# Interface substitutions in a nanobody against an ankyrin repeat protein

The target was an ankyrin repeat domain-containing protein from Gammaproteobacteria.

Target sequence: MTEEFRLLIERGDVEGIRSALAREPVLANRTIRWFLNQENESDPLHFVSDCVGHGWLTNGNEGAIAEALLAHGAAIEGAGDRESPLIASASLSAETVSKVLVEAGAELEATSIFGARALHWAAWVGTPSTVELLVAHNADIEARCSEFGASPLFWAVHGYGPDGPTPKKDQVGVVRVLIGAGASVDTMNKHGLSALELSKHCQNGDMYELLRQSCA

Starting nanobody, numbered sequentially: QVQLVESGGGLVQAGDSLRVSCAGSGFTVFILETGWFRQAPGKEREFVASIDMFGSIDYADSVRGRFTISRDNAESMMYLQMNSLKPEDTAVYYCAAKILNPSVRRPGGDYDYWGQGTQVTVSS

Here is the predicted structure of the unmutated complex.
Amino acid sequence: MTEEFRLLIERGDVEGIRSALAREPVLANRTIRWFLNQENESDPLHFVSDCVGHGWLTNGNEGAIAEALLAHGAAIEGAGDRESPLIASASLSAETVSKVLVEAGAELEATSIFGARALHWAAWVGTPSTVELLVAHNADIEARCSEFGASPLFWAVHGYGPDGPTPKKDQVGVVRVLIGAGASVDTMNKHGLSALELSKHCQNGDMYELLRQSCA
Amino acid sequence: QVQLVESGGGLVQAGDSLRVSCAGSGFTVFILETGWFRQAPGKEREFVASIDMFGSIDYADSVRGRFTISRDNAESMMYLQMNSLKPEDTAVYYCAAKILNPSVRRPGGDYDYWGQGTQVTVSS
């Protein structure tokens, strides 16, 4: 049953998932319906990250579950009519899922809401290991989202600021990775605002000093 | 569970000010974009104001200069300050939010969550 399979993912039951997939391989691509304030639908590979982001899956098995799904024929890009599994893992801080997907050949430049890519989302939420992984696999470090014209570096600085996610993770670490990879501090968004200029509005000045020093 | 609840509506006279608020709860993720919309009886819901992920604000021409949108993401609060109210501002006011929840994509800039609305009535 699709509902039983959903619960196996939520619980992080890797062996239960492998057994279900061996018995009924079509489950690897069967849409999962779930409710959070409204009815939602996810591909199974996407849903693993939904469970991490909503705090349902906490036992650390999400990477192994993603591997099991892929091994049993889960489409790495999902059905193609929804957010990709990689964008889900990047935006929901499911770092081991991101690693599994990138190493399995997921499309790095697929876009989501705002025209943002996995690198924008990983930068915003502050996961340097995921950012390093994407950069090492040649993600476009200067890609600009379509809605705001903003680079991944801009997204990291915004994520550090007062309007970014809370609690903070490590947006400073992300900025160091991106600068070390050659990211421009001067690229302007559609409103003429650069990551350097945005950092002047951070509450303690640490981000501004980091970016300013990279100019010298 | 994600919920948006408006408050602060009421009956006022033309020229008065009123602030409506929208409280978000049940978030495991953040509000990325906030919009205020309104619907007068017999009319379609219309855009009033929005503030995007990076703090860029847009207003409908009919309210520009009179209304101010703001937010407090740390407290999951959204606000619409309405000054110099006119009878044509009479409507049910709805807040809407896009949150960090990539499990469902809505084309055309659709908002993920909507409040039930708060009535604002401006007498002449």
């Amino acid at each position: 049953m699709t509902e039983e399979f959903r619960l196996l993912i939520e619980r992080g039951d890797v062996e239960g998932i492998r057994s279900a997939l061996a018995r009924e391989p079509v489950l690897a691509n069967r849409t999962i319906r779930w409710f959070l304030n409204q009815e939602n639908e996810s591909d199974p590979l996407h849903f693993v990250s939904d469970c991490v982001g909503h705090g349902w899956l906490t036992n650390g098995n999400e990477g192994a579950i993603a591997e099991a799904l892929l091994a049993h024929g889960a489409a790495i890009e999902g059905a193609g009519d929804r957010e990709s599994p990689l964008i889900a893992s990047a935006s929901l801080s499911a770092e081991t899922v991101s690693k599994v997907l990138v190493e399995a050949g997921a499309e790095l430049e697929a876009t989501s809401i705002f025209g943002a890519r996995a690198l924008h989302w990983a930068a915003w939420v502050g996961t340097p290991s995921t950012v390093e992984l994407l950069v090492a696999h040649n993600a476009d470090i200067e890609a600009r989202c379509s809605e705001f014209g903003a680079s991944p570096l801009f997204w990291a600085v915004h994520g550090y600021g007062p309007d970014g996610p809370t609690p903070k993770k490590d947006q400073v670490g992300v900025v160091r990775v991106l600068i070390g990879a050659g990211a421009s501090v001067d690229t302007m968004n559609k409103h003429g605002l650069s990551a350097l200029e945005l950092s002047k509005h951070c509450q303690n000045g640490d981000m501004y000093e980091l970016l300013r020093q990279s100019c010298a | 569970q994600v919920q948006l609840v408006e408050s602060g509506g009421g009956l006022v006279q033309a020229g008065d000010s009123l602030r409506v608020s929208c409280a978000g709860s049940g978030f495991t993720v953040f509000i990325l974009e906030t919009g205020w919309f309104r619907q007068a009886p017999g009319k379609e819901r219309e855009f009033v104001a929005s503030i995007d992920m990076f703090g860029s604000i847009d207003y409908a021409d009919s309210v520009r200069g009179r209304f101010t949108i703001s937010r407090d993401n740390a407290e999951s609060m959204m606000y619409l300050q309405m000054n110099s109210l006119k009878p044509e501002d009479t409507a049910v006011y709805y807040c809407a939010a896009k949150i960090l929840n990539p499990s469902v994509r809505r084309p055309g800039g659709d908002y993920d969550y909507w409040g039930q609305g708060t009535q604002v009535t401006v007498s002449s």

All structures and binding effects were computed rather than measured.

## Trial 1: F54H+S103A

Binder Phe54, in CDR2, lay against target Phe148, Phe154, Trp155 and His158, while CDR3 Ser103 touched target Trp34. After F54H+S103A, predicted affinity was far lower than for the starting baseline. No reliable pose emerged, and neither substitution could be blamed alone.

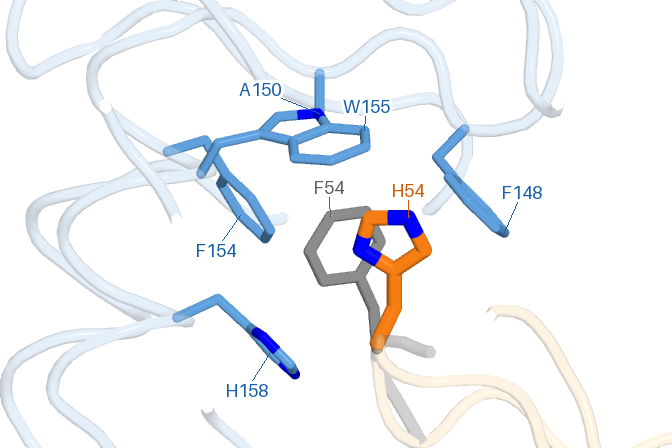
F54H overlaid on the earlier pose beside target Phe148, Phe154 and Trp155, with the old side chain gray, the new orange and target residues blue. Throughout, dashed lines are the polar contacts of just the one model drawn; a bond that most other predictions lack is treated as absent in the text.

## Trial 2: F54L+P102L

This pair replaced binder Phe54 and CDR3 Pro102, which touched target Glu83 and Leu92 and made a backbone hydrogen bond to target His46. The computed call was weakened binding. The variant's placement was uncertain, leaving no contacts to explain it.

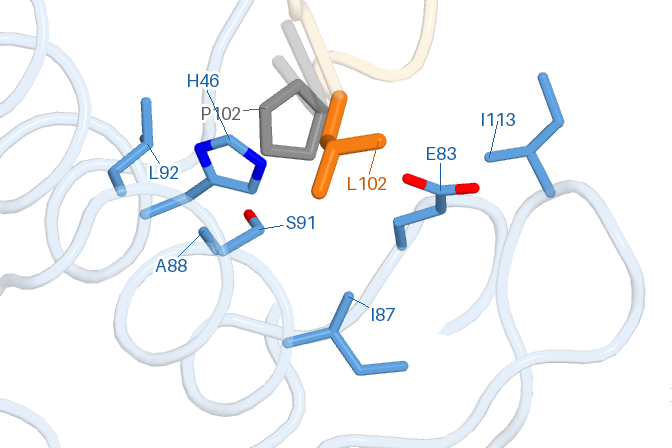
P102L near target His46, Glu83 and Leu92.

## Trial 3: F30H+F54Y

Histidine replaced CDR1 Phe30, which rested on target Trp124, Pro165 and Thr166, while binder Phe54 gained a hydroxyl. The variant showed a predicted affinity loss and no dependable pose. Both positions stayed aromatic, so added polarity at either may have mattered.

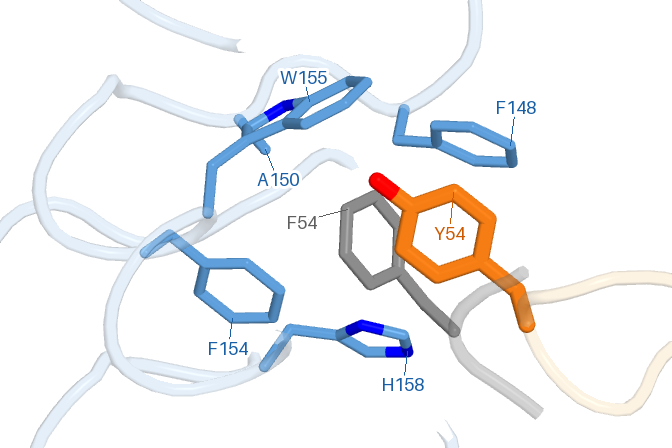
F54Y among target Phe148, Phe154, Trp155 and His158.

## Trial 4: F54L

Only binder Phe54 changed, within the target's aromatic cluster. Relative to the baseline, F54L made the nanobody a poorer predicted binder. Its pose was unresolved, but since leucine is also hydrophobic, the site probably preferred phenylalanine's broad, flat, nonpolar ring.

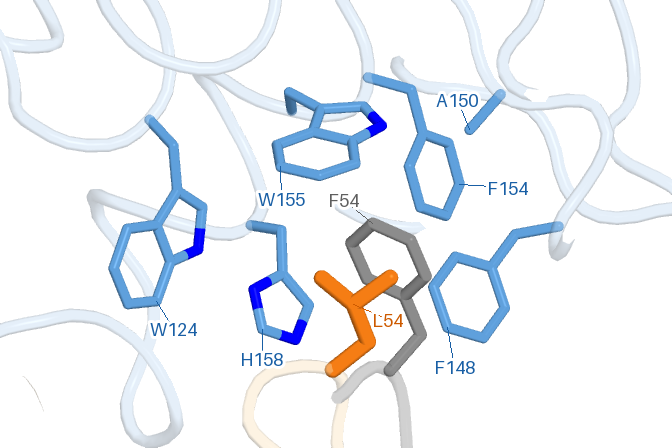
F54L with target Trp124, Phe148, Phe154 and Trp155.

## Trial 5: T28H+F54V

CDR1 Thr28, which touched target His54, became histidine, and binder Phe54 became valine. With both, the nanobody was expected to bind less avidly. No trustworthy pose resulted. Valine was plausibly too small for the cluster, although T28H may have contributed.

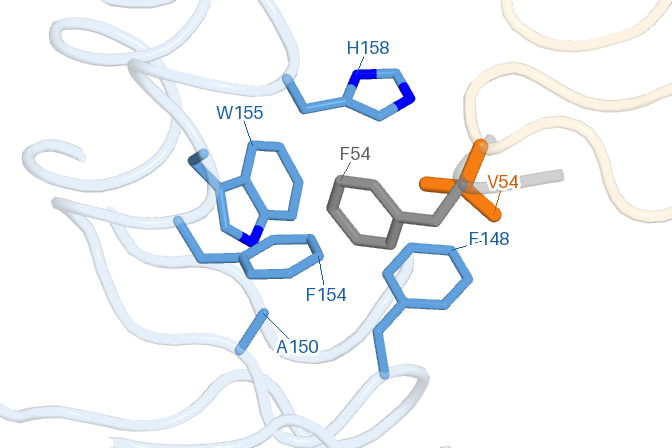
F54V beside target Phe148, Phe154 and Trp155.

## Trial 6: S103G

Binder Ser103, next to target Trp34, lost its side chain. S103G rendered the modelled binder stickier toward the target and entered the baseline.

Gly103 only grazed target Glu41, Ser42 and Arg82, but binder Leu100 gained contact with target Leu92, and binder Val104 with target Glu41. Glycine's backbone freedom may have let neighboring CDR3 residues settle closer.

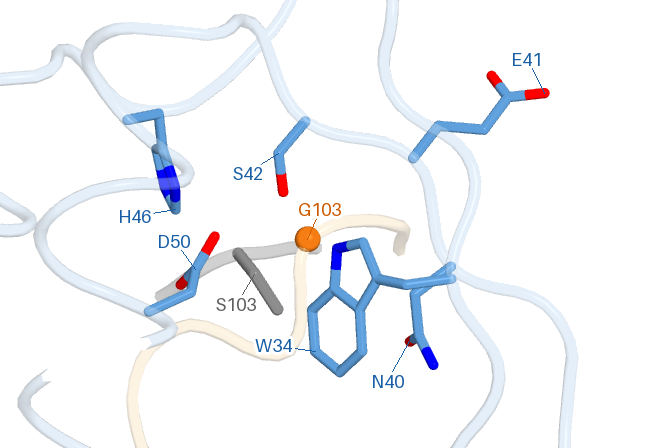
S103G near target Trp34, Glu41 and Ser42.

## Trial 7: M53L+P102L

CDR2 Met53 lay among target Phe114, Trp121, Trp124 and Trp155, while binder Pro102 now only brushed target Asn40. After M53L+P102L, predicted affinity was higher, and both were carried forward.

Leu53 traded target Trp121 for Phe148, and Leu102 lightly touched target Trp34, Leu36 and Asn40. Target Glu41 lost its contact with binder Val104 but formed a salt bridge with binder Arg105, which also approached the target's like-charged Arg82. Either a better hydrophobic fit in CDR2 or release of proline's constraint on CDR3 could have helped.

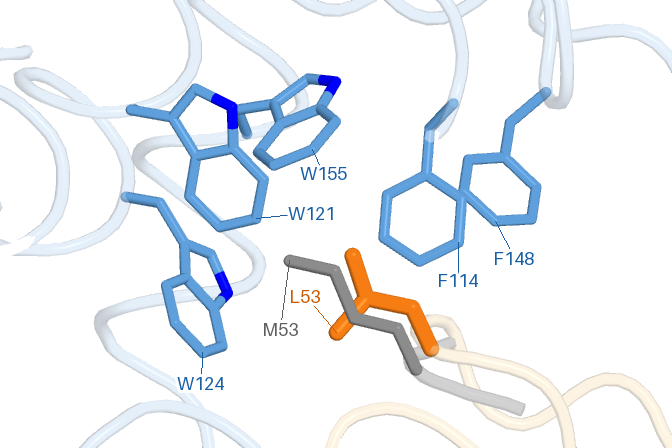
M53L among target Phe114, Trp124, Phe148 and Trp155.

## Trial 8: L53I+L102F

Binder Leu53, against target Phe114, Trp124, Phe148 and Trp155, became isoleucine, and the binder's lightly engaged Leu102 became phenylalanine. Binding was computed as greatly weakened, with no credible pose. Branching nearer the backbone at 53 or bulk at 102 might have disrupted the fit.

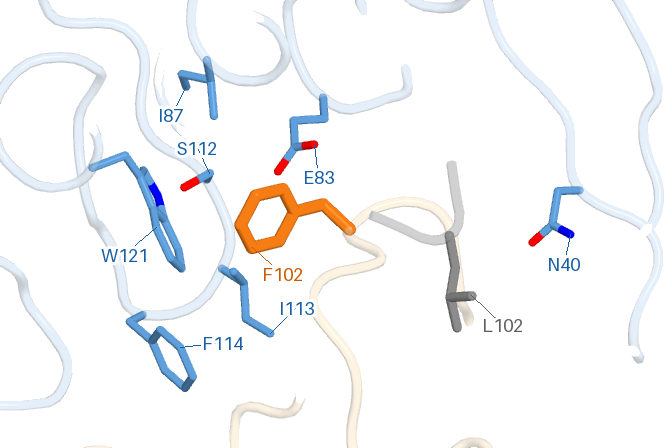
L102F overlaid on the earlier pose near target Asn40, Glu83 and Phe114.

## Trial 9: F54L

In this baseline, binder Phe54 touched target Ala150 as well as the aromatic cluster. F54L alone gave a large predicted affinity loss and no reliable placement. The substitutions accepted so far had apparently not made the ring dispensable.

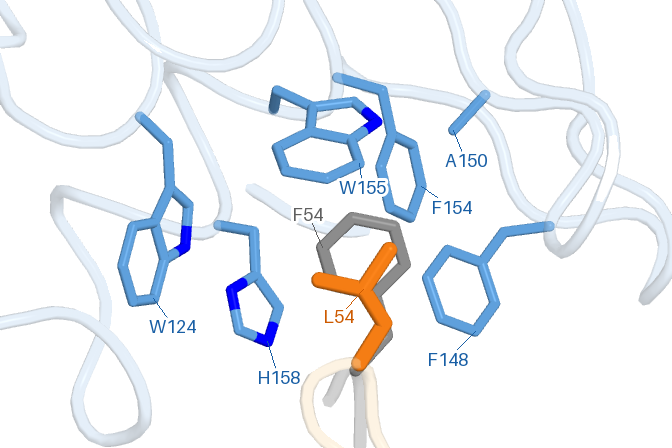
F54L beside target Phe148, Ala150, Phe154 and Trp155.

## Trial 10: F54L+R105H

F54L was paired with histidine at CDR3 Arg105, which bridged to target Glu41 and lay against target Arg82. Relative to the baseline, the pair made a far poorer predicted binder, without a usable pose. Any relief of charge repulsion seemingly failed to offset losing the ring and perhaps the salt bridge.

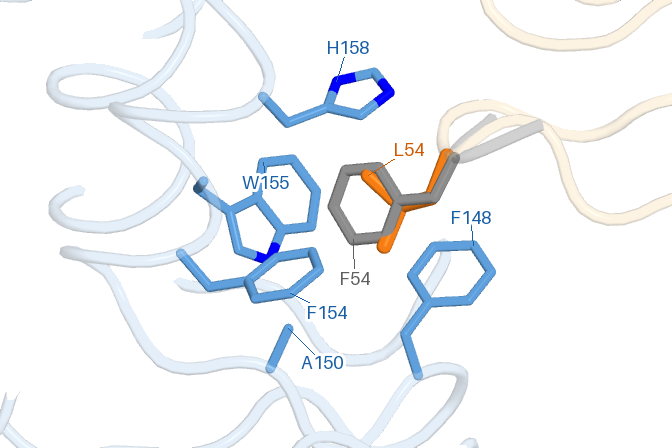
F54L near target Phe154, Trp155 and His158.

## Trial 11: F54L+N101L

Leucine replaced both binder Phe54 and CDR3 Asn101, which contacted target Leu92. With this pair, the nanobody was expected to bind far less avidly. Its pose was uncertain. F54L alone had cost heavily, so the effect of N101L remained unknown.

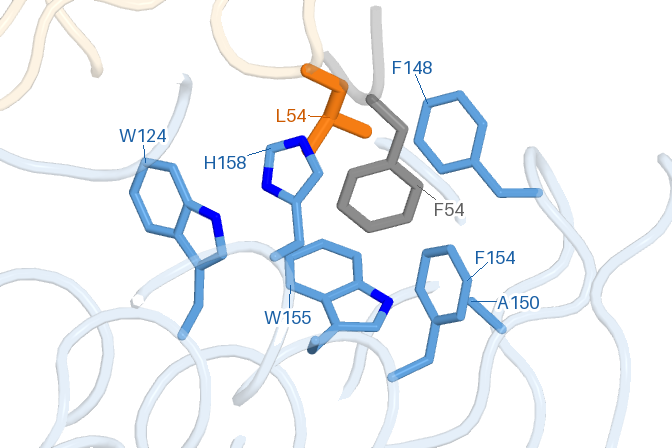
F54L with target Trp124, Phe148 and Trp155.

## Trial 12: L53R+G103M

Binder Leu53 occupied the target's aromatic patch, and binder Gly103 now shared a backbone hydrogen bond with target Glu41. L53R+G103M rendered the modelled binder much less sticky, with no settled pose. Burying a charge among hydrophobic rings, restricting the glycine backbone, or both may have been responsible.

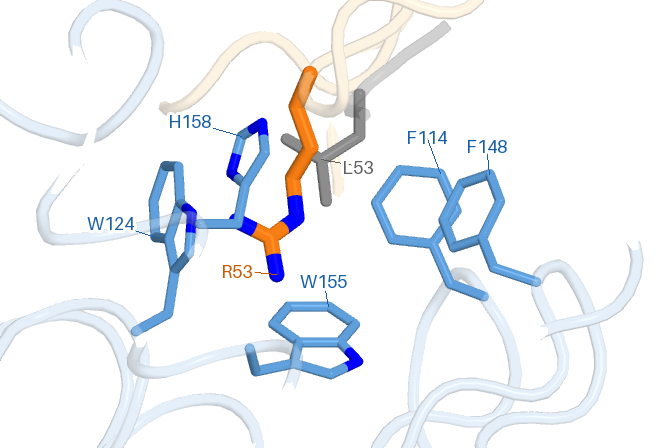
L53R overlaid on the earlier pose among target Phe114, Trp124, Phe148 and Trp155.

## Trial 13: F30N+N101S

Binder Phe30 touched target Trp124 and Pro165, and binder Asn101 touched target Leu92. After F30N+N101S, predicted affinity rose, and the pair joined the baseline.

Asn30 kept target Pro165, lost Trp124 and hydrogen-bonded to the backbone of target Thr166. Ser101 made only glancing contacts, including target Asp50, His54 and Leu92, and binder Arg105 no longer crowded target Arg82. The new hydrogen bond or reduced repulsion may have helped, but neither substitution was tested alone.

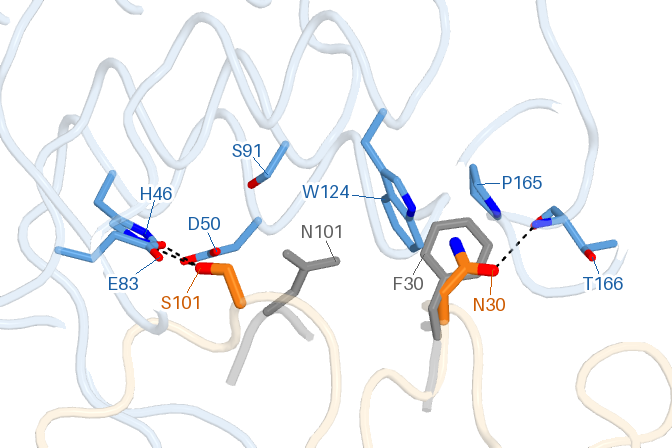
F30N+N101S with target His46, Asp50, Pro165 and Thr166.

## Trial 14: L100T

CDR3 Leu100, which rested against target Ser91, Leu92 and Trp121, became threonine. The computed call was weaker binding. Thr100 retained target Ser91 and Leu92 but lost Trp121, suggesting that leucine's hydrophobic reach to that ring mattered.

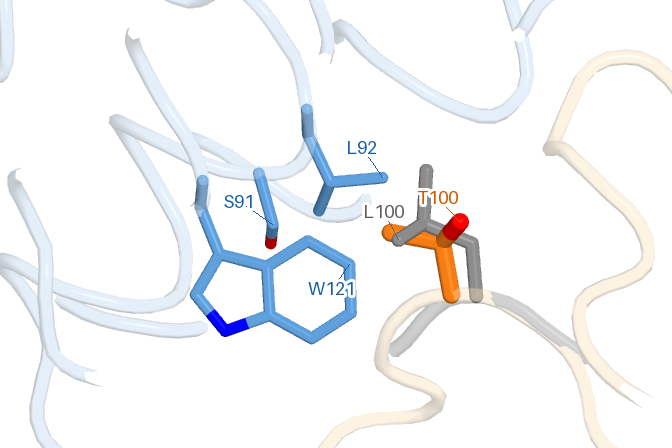
L100T beside target Ser91, Leu92 and Trp121.

## Trial 15: Y113D

CDR3 Tyr113, which only skimmed target Gln38, became aspartate. Predicted affinity was roughly at parity, and the baseline kept tyrosine. Asp113 hydrogen-bonded to target Asn37, perhaps gaining little over the bonds it could make with water.

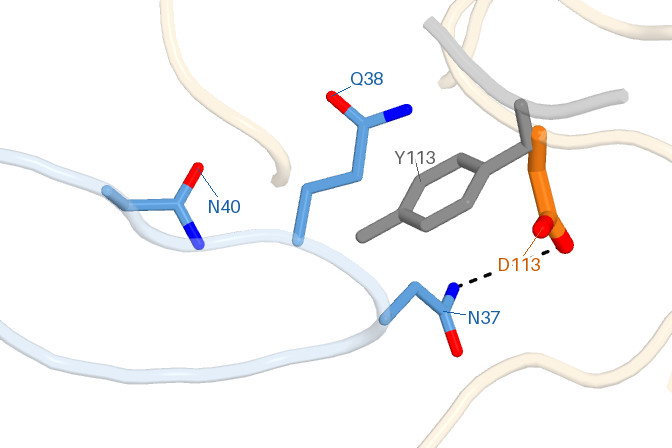
Y113D near target Asn37, Gln38 and Asn40.

## Trial 16: F54L+R105K

Binder Phe54 still sat in the aromatic cluster, whereas binder Arg105 now only grazed target Glu39 and Asn40. Relative to the baseline, F54L+R105K made a much poorer predicted binder, with no dependable pose. Lysine preserved the charge, so the missing ring was the likelier cause.

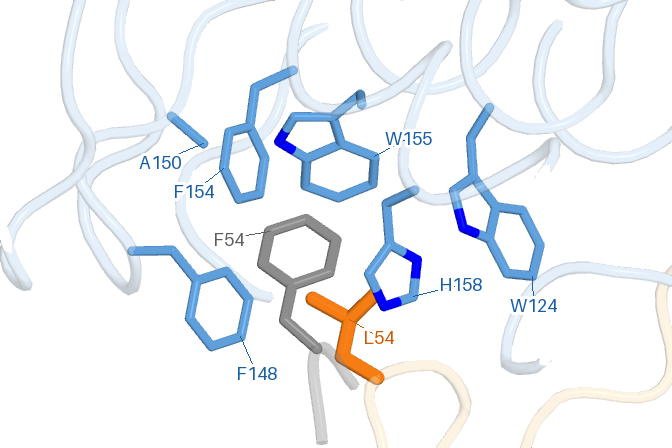
F54L among target Phe148, Phe154, Trp155 and His158.

## Trial 17: L102I+V104T

Binder Leu102 lightly touched target Trp34, Asn40, Glu41 and Asp50, and binder Val104 just reached target Glu41. With L102I+V104T, the nanobody was expected to bind more avidly, and both were kept.

Ile102 remained loosely engaged. Thr104 hydrogen-bonded backbone to backbone with target Glu41, bonded to the backbone of target Asp43, and nestled against target Ser42, His46, Arg82 and Glu83. Binder Arg105 gained packing and a backbone hydrogen bond with target Glu83, and binder Arg106 formed a salt bridge with target Glu41. Threonine's hydroxyl plausibly anchored the loop on this polar surface, though its contribution was not isolated.

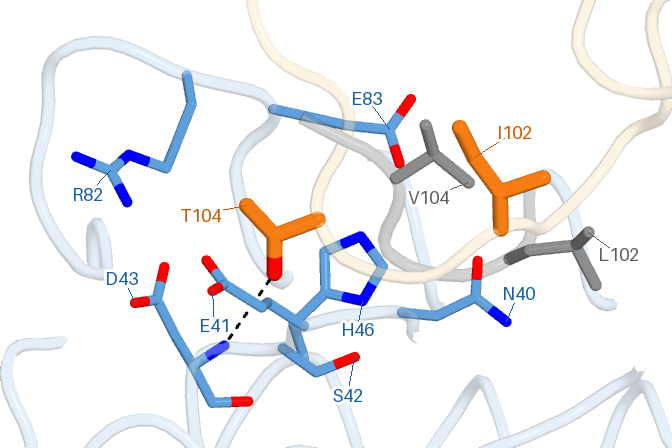
L102I+V104T near target Glu41, Asp43, Arg82 and Glu83, with the old binder overlaid on the new pose.

## The resulting design

The best design came from trial 17. It carried F30N+M53L+N101S+P102I+S103G+V104T, had a confidently modelled interface, and was predicted to bind far better than the start.

Final sequence: QVQLVESGGGLVQAGDSLRVSCAGSGFTVNILETGWFRQAPGKEREFVASIDLFGSIDYADSVRGRFTISRDNAESMMYLQMNSLKPEDTAVYYCAAKILSIGTRRPGGDYDYWGQGTQVTVSS

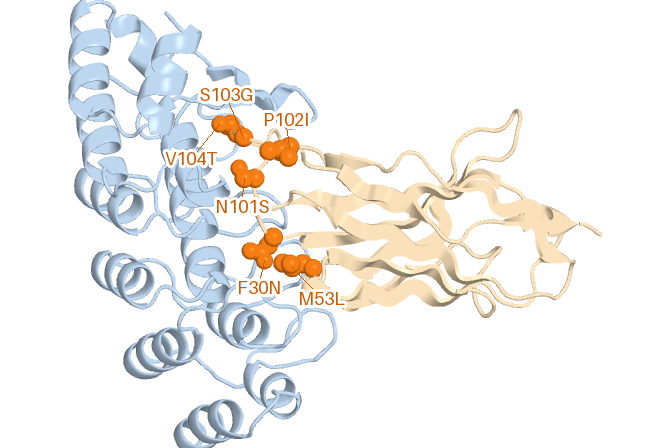
The final complex, with the target pale blue, the binder pale orange and side chains that differ from the start as orange spheres.

## What the predictions favored

The predictions favored hydrophobic side chains against the target's aromatic surface. The clearest cases were binder Phe54, in the cluster around target Phe154 and Trp155, and binder Leu100, long enough to reach target Trp121. Binder Leu32 and Leu53 covered target Phe114 and Trp124.

Toward the target's polar surface around Glu41 and Glu83, they favored a flexible glycine at binder position 103. Small hydrogen-bonding residues also appeared suitable, although each arrived in a pair: binder Thr104, Ser101 (ultimately bonded to target Asp50 and His54) and, in CDR1, Asn30. Binder position 113 tolerated either tyrosine or aspartate.

The changes to avoid were replacing binder Phe54, which lowered predicted binding in every variant tried, and shortening binder Leu100 to threonine. L53I+L102F and L53R+G103M were strongly disfavored as pairs, suggesting caution with beta-branching or charge at binder position 53 and with added bulk at 102 and 103.